Client: The target is a glyoxalase, with this sequence: MILETYVRVFVDPGVLDRTIDFYRSLLSGVVSLRFAYPQQELELAAVSSEKLSVLIIAGTAEKRVPFEATRLTIKVDNLETMIAALLNGSADQLEPIQTTPVGRKTRFRHADGTVVEYVDHVDPRSTVPQSS

The starting design is a 75-residue minibinder: GELEQQYVFVKMIEAFEKKLKDNKPKTLKEILRLFNEVFQDFSGADLAKGFTVEDIINFHMFFVKAAWKFYRANQ

In silico complex, binder last:
């Protein structure tokens, strides 16, 4: 089951504020992230509604290229179930399941060429050693 | 490494929960301001060195759901 969707939007550095304003109005959303990543010369912002976020990645075309191929990030309840459905739909897995600090991720190319990152999340406190 | 990053993220979750408890925010805007404070407190030092852009996106995705859940529970 799909739980959340991030749509990636890419803009030049000088356009970020008005892009935020556009999506805030369009989605009746809230600015949920504003984060500078100066070592890669990028700035991240997000406008979120309950199940959809528009993730805005601002930077020059050269600095954005590593992130542009992935169009969506989709959070699901179980990666293995989604992978089975994707393979049945003739999508290609681009990388094996990788762990992250908040769960797991993988990327697929759909039959139409769209690249999507699929994630499932787990509260990291359930995987850190503790008194139980 | 990955265990160190998980520990940092656990600390971020604890900090966010403490800010919610202490401030008792009533609006989504105020809740998200508190979330951004936590993010800035941890990203200004060594957080950016240990996390990729993709890690930041995934952390945000995790916290946005928590912010919406808290907002709905307090309406």
């Amino acid at each position: 089951m799909i739980l959340e969707t991030y749509v990636r939007v890419f803009v030049d550095p000088g356009v970020l504020d008005r892009t935020i304003d556009f999506y805030r109005s369009l989605l009746s959303g809230v600015v949920s992230l504003r984060f500078a990543y100066p070592q890669q010369e990028l700035e991240l912002a997000a406008v979120s509604s309950e199940k959809l976020s528009v993730l805005i990645i601002a930077g020059t075309a050269e600095k954005r290229v590593p992130f542009e191929a992935t169009r969506l990030t989709i959070k699901v309840d179980n990666l293995e179930t989604m992978i089975a459905a994707l393979l049945n739909g003739s999508a290609d897995q681009l990388e094996p399941i990788q762990t992250t600090p908040v769960g797991r991720k993988t990327r697929f190319r759909h039959a139409d060429g769209t690249v999507v990152e699929y994630v499932d999340h787990v509260d990291p406190r359930s995987t850190v050693p503790q008194s139980s | 490494g990955e265990l160190e990053q998980q520990y940092v993220f656990v600390k971020m979750i604890e900090a966010f929960e403490k800010k919610l408890k202490d401030n008792k925010p009533k609006t989504l805007k105020e809740i998200l301001r508190l979330f951004n404070e936590v993010f800035q407190d941890f990203s200004g030092a060594d957080l950016a060195k240990g996390f990729t852009v993709e890690d930041i996106i995934n952390f945000h995705m995790f916290f946005v759901k928590a912010a919406w859940k808290f907002y709905r529970a307090n309406q």

Where do they meet?

Consultant: The binder's three helices cover part of the target's sheet and its surroundings. Helix 1 lies by target P101, P124 and R125, helix 2 follows the strand from V30 to Y37, and helix 3 crosses the sheet around Y6. All structures and binding outcomes here are predicted, not measured.

Client: Does the F9V+W68K mutant bind less well than the start?

Consultant: No, it is predicted to bind better and becomes the running best. In helix 3, W68 rests against target S49 and E50. Lysine hydrogen-bonds to their backbones and forms a salt bridge with target E4, plausibly a better match for this acidic patch. In helix 1, the smaller V9 touches target P101 instead of V102 and P124. Either replacement could be responsible.

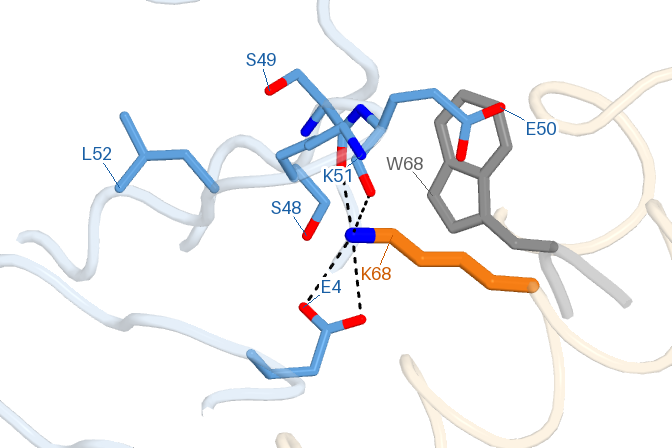
W68K near target E4, S49 and E50, with the old side chain gray, the new one orange and target residues blue. Each close-up shows one of several predicted models, with close polar atoms joined by dashes; some don't hold up in repeat predictions, and the text doesn't count them.

Client: Is V9M+E17D an upgrade or a downgrade?

Consultant: Neither; the prediction is a sideways move, so the running best stands. Methionine reaches target V102 and P124 in place of P101, while the shorter D17, also in helix 1, keeps the salt bridge to target R125.

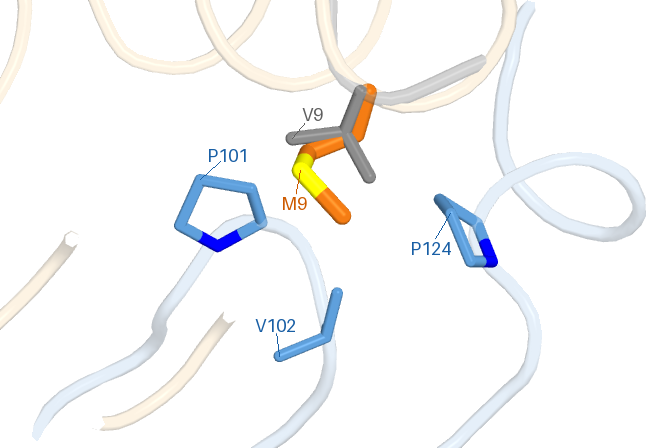
V9M beside target P101, V102 and P124.

Client: Is K29A enhancing, neutral or detrimental for affinity?

Consultant: Neutral in the model, and K29 stays. Alanine at this helix 2 position touches target V30 as lysine does, suggesting that neither length nor charge matters much here.

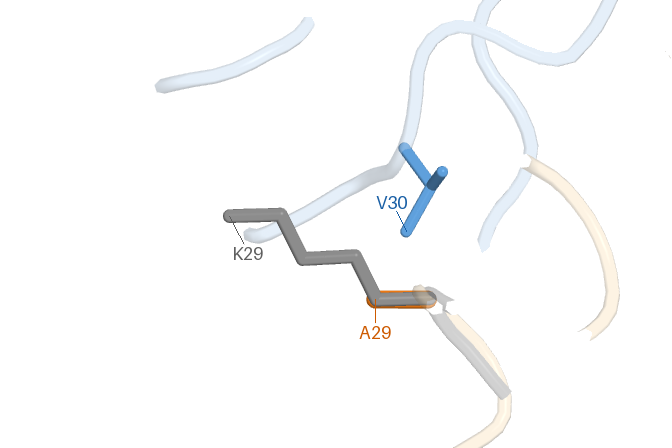
K29A next to target V30.

Client: How would V64A change engagement with the target?

Consultant: It weakens predicted engagement, so V64 stays. This helix 3 valine lightly brushes target Y6, S32, S48 and S53, whereas alanine only grazes Y6. Binder K68 and R72 also lose their hold on target E50. Valine probably fills a space that keeps the end of the helix seated.

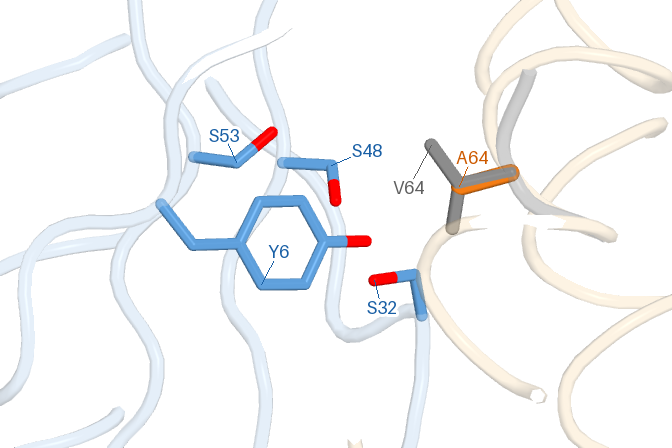
V64A among target Y6, S32, S48 and S53.

Client: Does F35Y reduce the binder's affinity?

Consultant: Yes, predicted affinity falls sharply, and the mutant is dropped. Binder F35, in helix 2, only skims target S32. With tyrosine there is no reliable docked arrangement, so new contacts cannot be read. One possibility is that the added hydroxyl disturbs nonpolar packing within the binder.

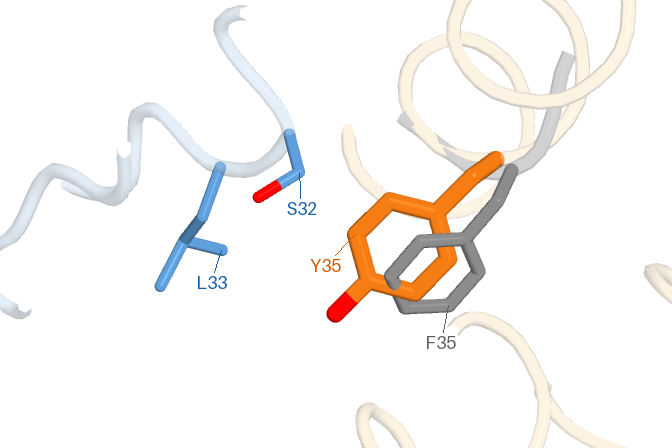
F35Y laid onto the earlier design's pose, near target S32 and L33.

Client: Does the N36Q mutant bind less well than the running best?

Consultant: No, it is expected to bind just as well, and N36 remains. In helix 2, asparagine lightly touches target S32, L33 and R34, and the longer amide shifts toward V31, S32 and L33. Added packing elsewhere, including binder A48 against target F35, brings no evident benefit.

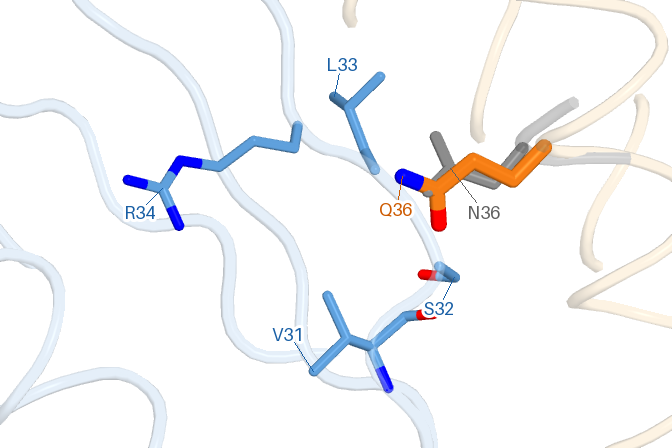
N36Q along target V31, S32, L33 and R34.

Client: For binding, is E2L+D46I an upgrade or a downgrade?

Consultant: A large predicted upgrade, and the new running best. In helix 1, E2's hydrogen bond to target T99 gives way to leucine packing along the T99, T100 and P101 loop. In helix 2, D46 has no lasting contact, but isoleucine meets target F35. Binder Y7 also gains target V128 and P129, while binder A48 leaves target Y37. Swapping acids for hydrophobic side chains likely buries more nonpolar surface, though the replacements' shares cannot be separated.

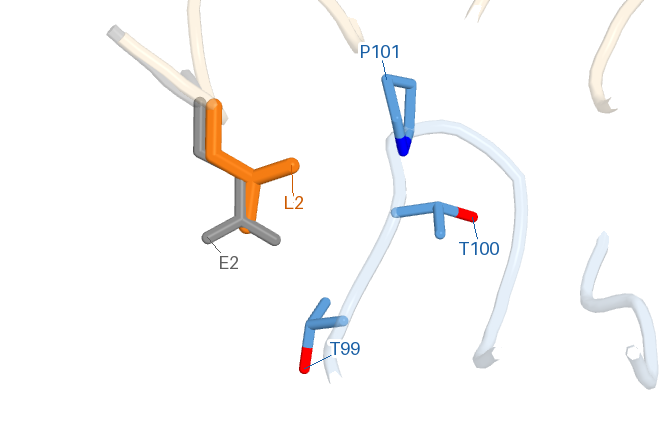
E2L beside target T99, T100 and P101.

Client: How would you classify the effect of F39W on affinity?

Consultant: Detrimental, by prediction, so F39 stays. Either ring in helix 2 lies against target L33 and F35, and binder N36 even gains contacts with that strand. The contacts don't explain the loss; tryptophan may simply be too bulky.

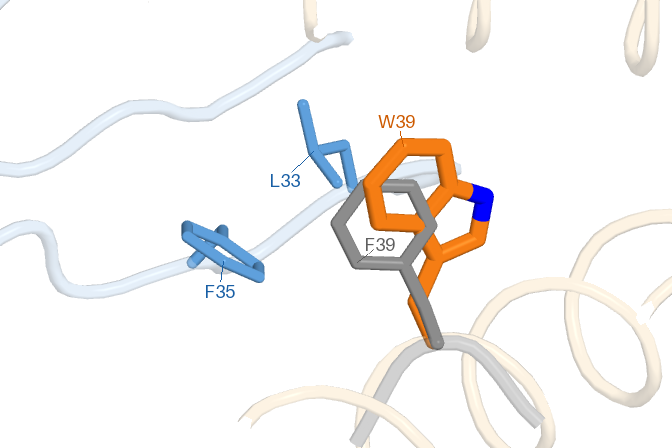
F39W near target L33 and F35.

Client: What would H60F do to engagement?

Consultant: It weakens modelled engagement and is set aside. H60, in helix 3, hydrogen-bonds to target Y6 and S32, including the S32 backbone. Phenylalanine keeps the packing and reaches target A46, but its ring cannot make those bonds. Neighbouring binder M61 also loses part of its grip on the sheet. The hydroxyls here seem to need a polar partner.

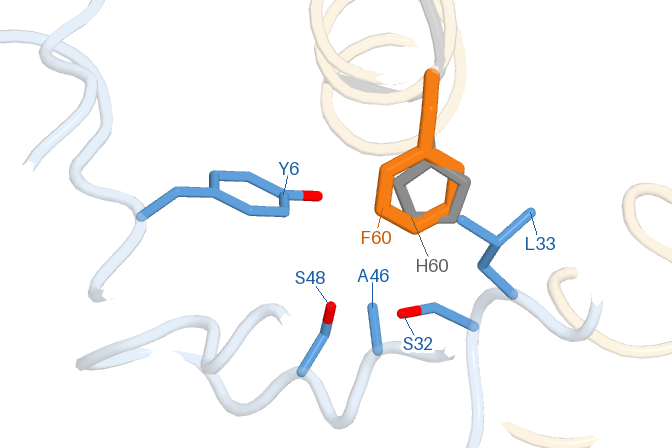
H60F among target Y6, S32, L33 and A46.

Client: Does N58D reduce affinity?

Consultant: No, computed affinity seems steady, and N58 is retained. Both side chains hydrogen-bond from helix 3 to target T100 and H121, so the similar shape apparently serves despite the added charge.

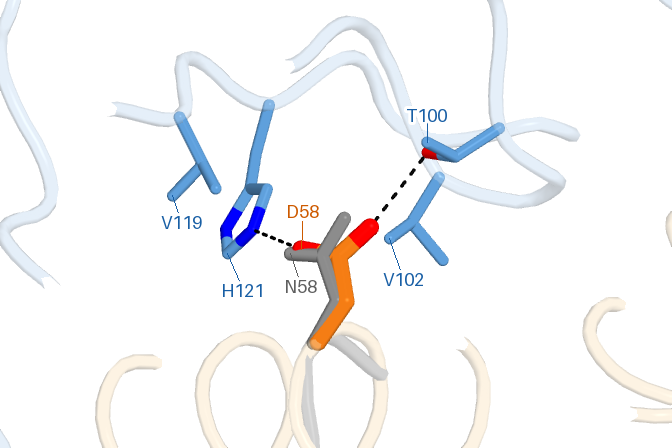
N58D near target T100 and H121.

Client: Does K29Y+F62K bind less well than the running best?

Consultant: Yes, less well in the prediction, so neither replacement is kept. Y29 still touches target V30. In helix 3, F62 nestles against target V102, H121 and D123, while lysine keeps only V102 and H121. Helix 1 also loses contacts with target P124, V128 and P129. Since position 29 tolerates alanine, losing the ring at 62 is the likelier cause, but it is not isolated.

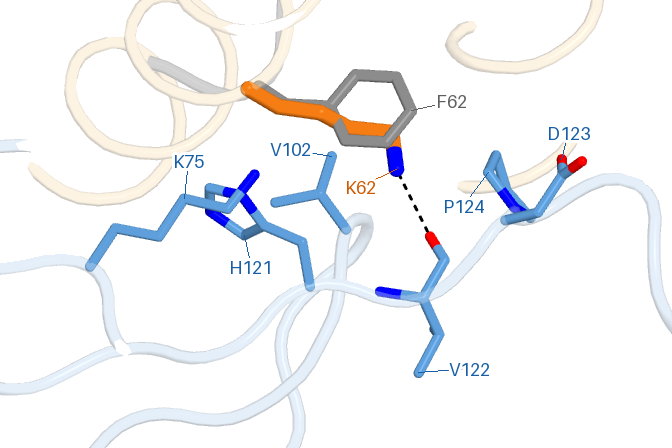
F62K among target V102, H121 and D123.

Client: Is K65S a step up or down?

Consultant: A step up in predicted binding, and it joins the running best. K65, in helix 3, leans on target E4 without forming a salt bridge; serine instead hydrogen-bonds to target K75. A small neutral group may suit that lysine better than another positive charge nearby.

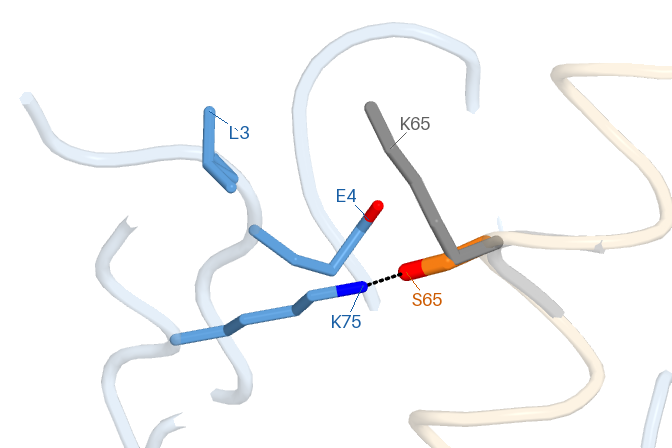
K65S near target E4 and K75.

Client: Is V10I enhancing, neutral or detrimental?

Consultant: Neutral for computed affinity, so V10 stays. Isoleucine keeps helix 1 against target P124 and R125 and extends to V128, while binder L2 slips off target T99. The gain and loss may offset each other.

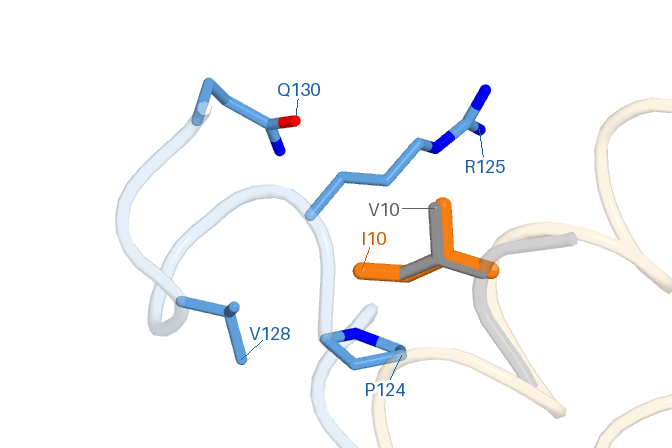
V10I beside target P124, R125 and V128.

Client: How would E54G change engagement?

Consultant: It leaves predicted engagement about the same, and E54 remains. This helix 3 glutamate forms a salt bridge with target R8 and touches F67, but also sits near the target's negative E117. Glycine makes no stable contact, so it perhaps sheds about as much repulsion as attraction.

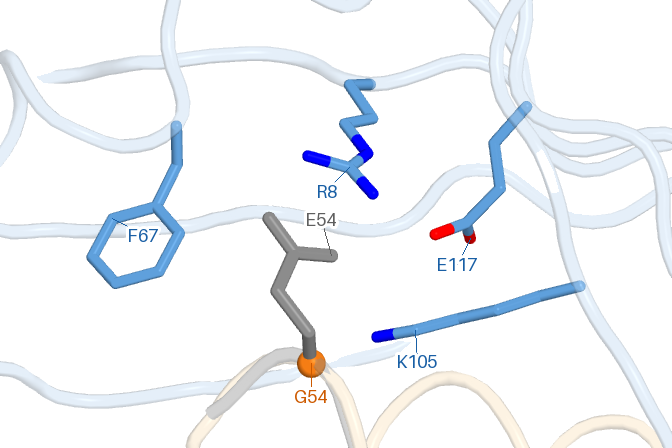
E54G near target R8, F67 and E117.

Client: Does L47V+Y71R lower affinity?

Consultant: No, modelled affinity holds, and the running best is unchanged. In helix 2, L47 covers target F35, Y37 and P38; valine hardly reaches F35, and binder I46 loses that ring. In helix 3, arginine turns tyrosine's faint contact with target E50 into a salt bridge. The effects may cancel, or both may be small.

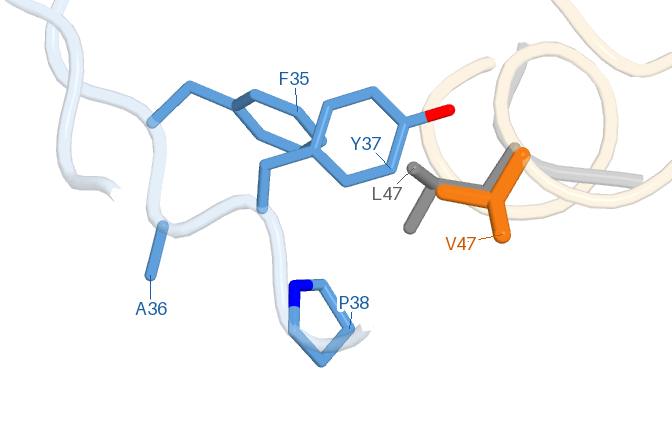
L47V beside target F35, Y37 and P38.

Client: Does the K29R+I57R mutant bind less well?

Consultant: Yes, it is predicted to bind far less well and is discarded. Beforehand, K29 touches target V30, and I57, in helix 3, sits on target L55. The mutant cannot be placed with confidence. K29R is conservative, so I suspect the cost of forcing a long, charged arginine into the hydrophobic contact at 57, though the pair cannot prove it.

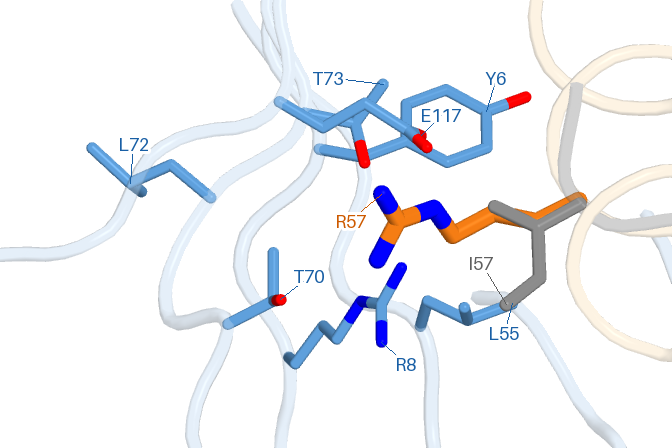
I57R laid onto the earlier design's pose, near target Y6, R8 and L55.

Client: Is F35L an upgrade or a downgrade?

Consultant: A predicted upgrade, carried into the running best. Leucine, like phenylalanine, only grazes target S32, so direct contact doesn't explain it. Elsewhere, binder N36 gains target L33 and the R34 backbone, and binder I57 gains target Y6, while binder L2, F39 and H60 lose some packing. Given the tyrosine result, a smaller, nonpolar side chain may help helix 2 settle.

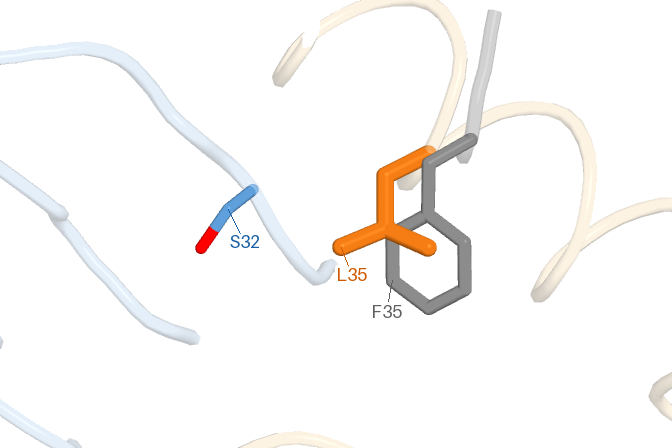
F35L next to target S32.

Client: How would you classify H60S?

Consultant: Detrimental to predicted affinity, so H60 stays. Serine keeps the hydrogen bond to target Y6 and the contact with L33, but loses histidine's bonding and packing with S32. Binder L28 and N36 lose contacts too. Taken with H60F, this suggests the position needs both reach and hydrogen bonding.

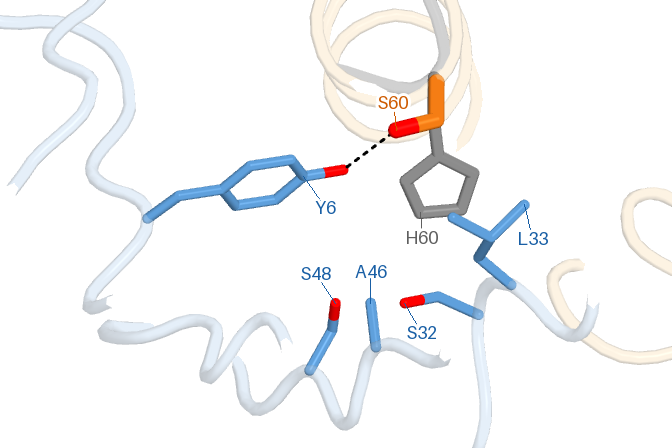
H60S among target Y6, S32 and L33.

Client: Which design comes out best overall?

Consultant: The one carrying E2L+F9V+F35L+D46I+K65S+W68K. It is predicted to bind far better than the start, with a confidently modelled interface. Its sequence is: GLLEQQYVVVKMIEAFEKKLKDNKPKTLKEILRLLNEVFQDFSGAILAKGFTVEDIINFHMFFVSAAKKFYRANQ

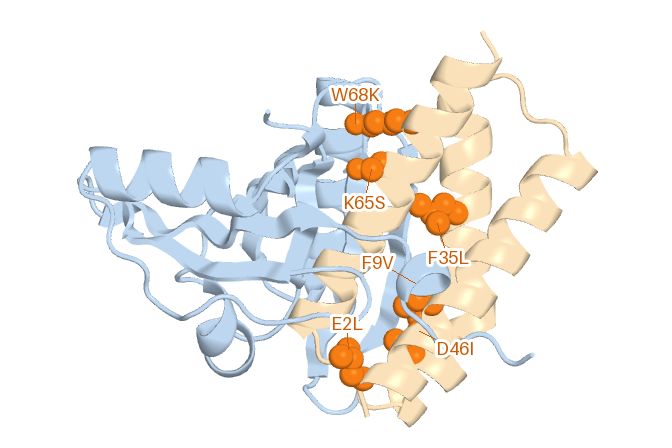
The whole final complex, with the target pale blue, the binder pale orange and side chains that differ from the start as orange spheres.

Client: What does this target want from a binder?

Consultant: The predictions favor hydrophobic packing around well-placed polar groups. On helix 3, that means histidine at 60 for target Y6 and S32, valine filling space at 64, and a small polar residue at 65 for target K75. Paired replacements also point, less firmly, to isoleucine at 57, phenylalanine at 62 and lysine at 68 by target E4 and E50. Binder M61 packs broadly on the sheet, though no mutant tests it.

On the other helices, they favor nonpolar residues at 2 and 46, taken together, against the target's P101 loop and F35 ring, along with leucine at binder position 35 and phenylalanine at 39. Binder positions 10, 29, 36, 54 and 58 each tolerate the single replacement tried.

They disfavor tyrosine at 35, tryptophan at 39, alanine at 64, and giving up either size or hydrogen bonding at 60. Positive charges at 57 and 62 are probably best avoided too.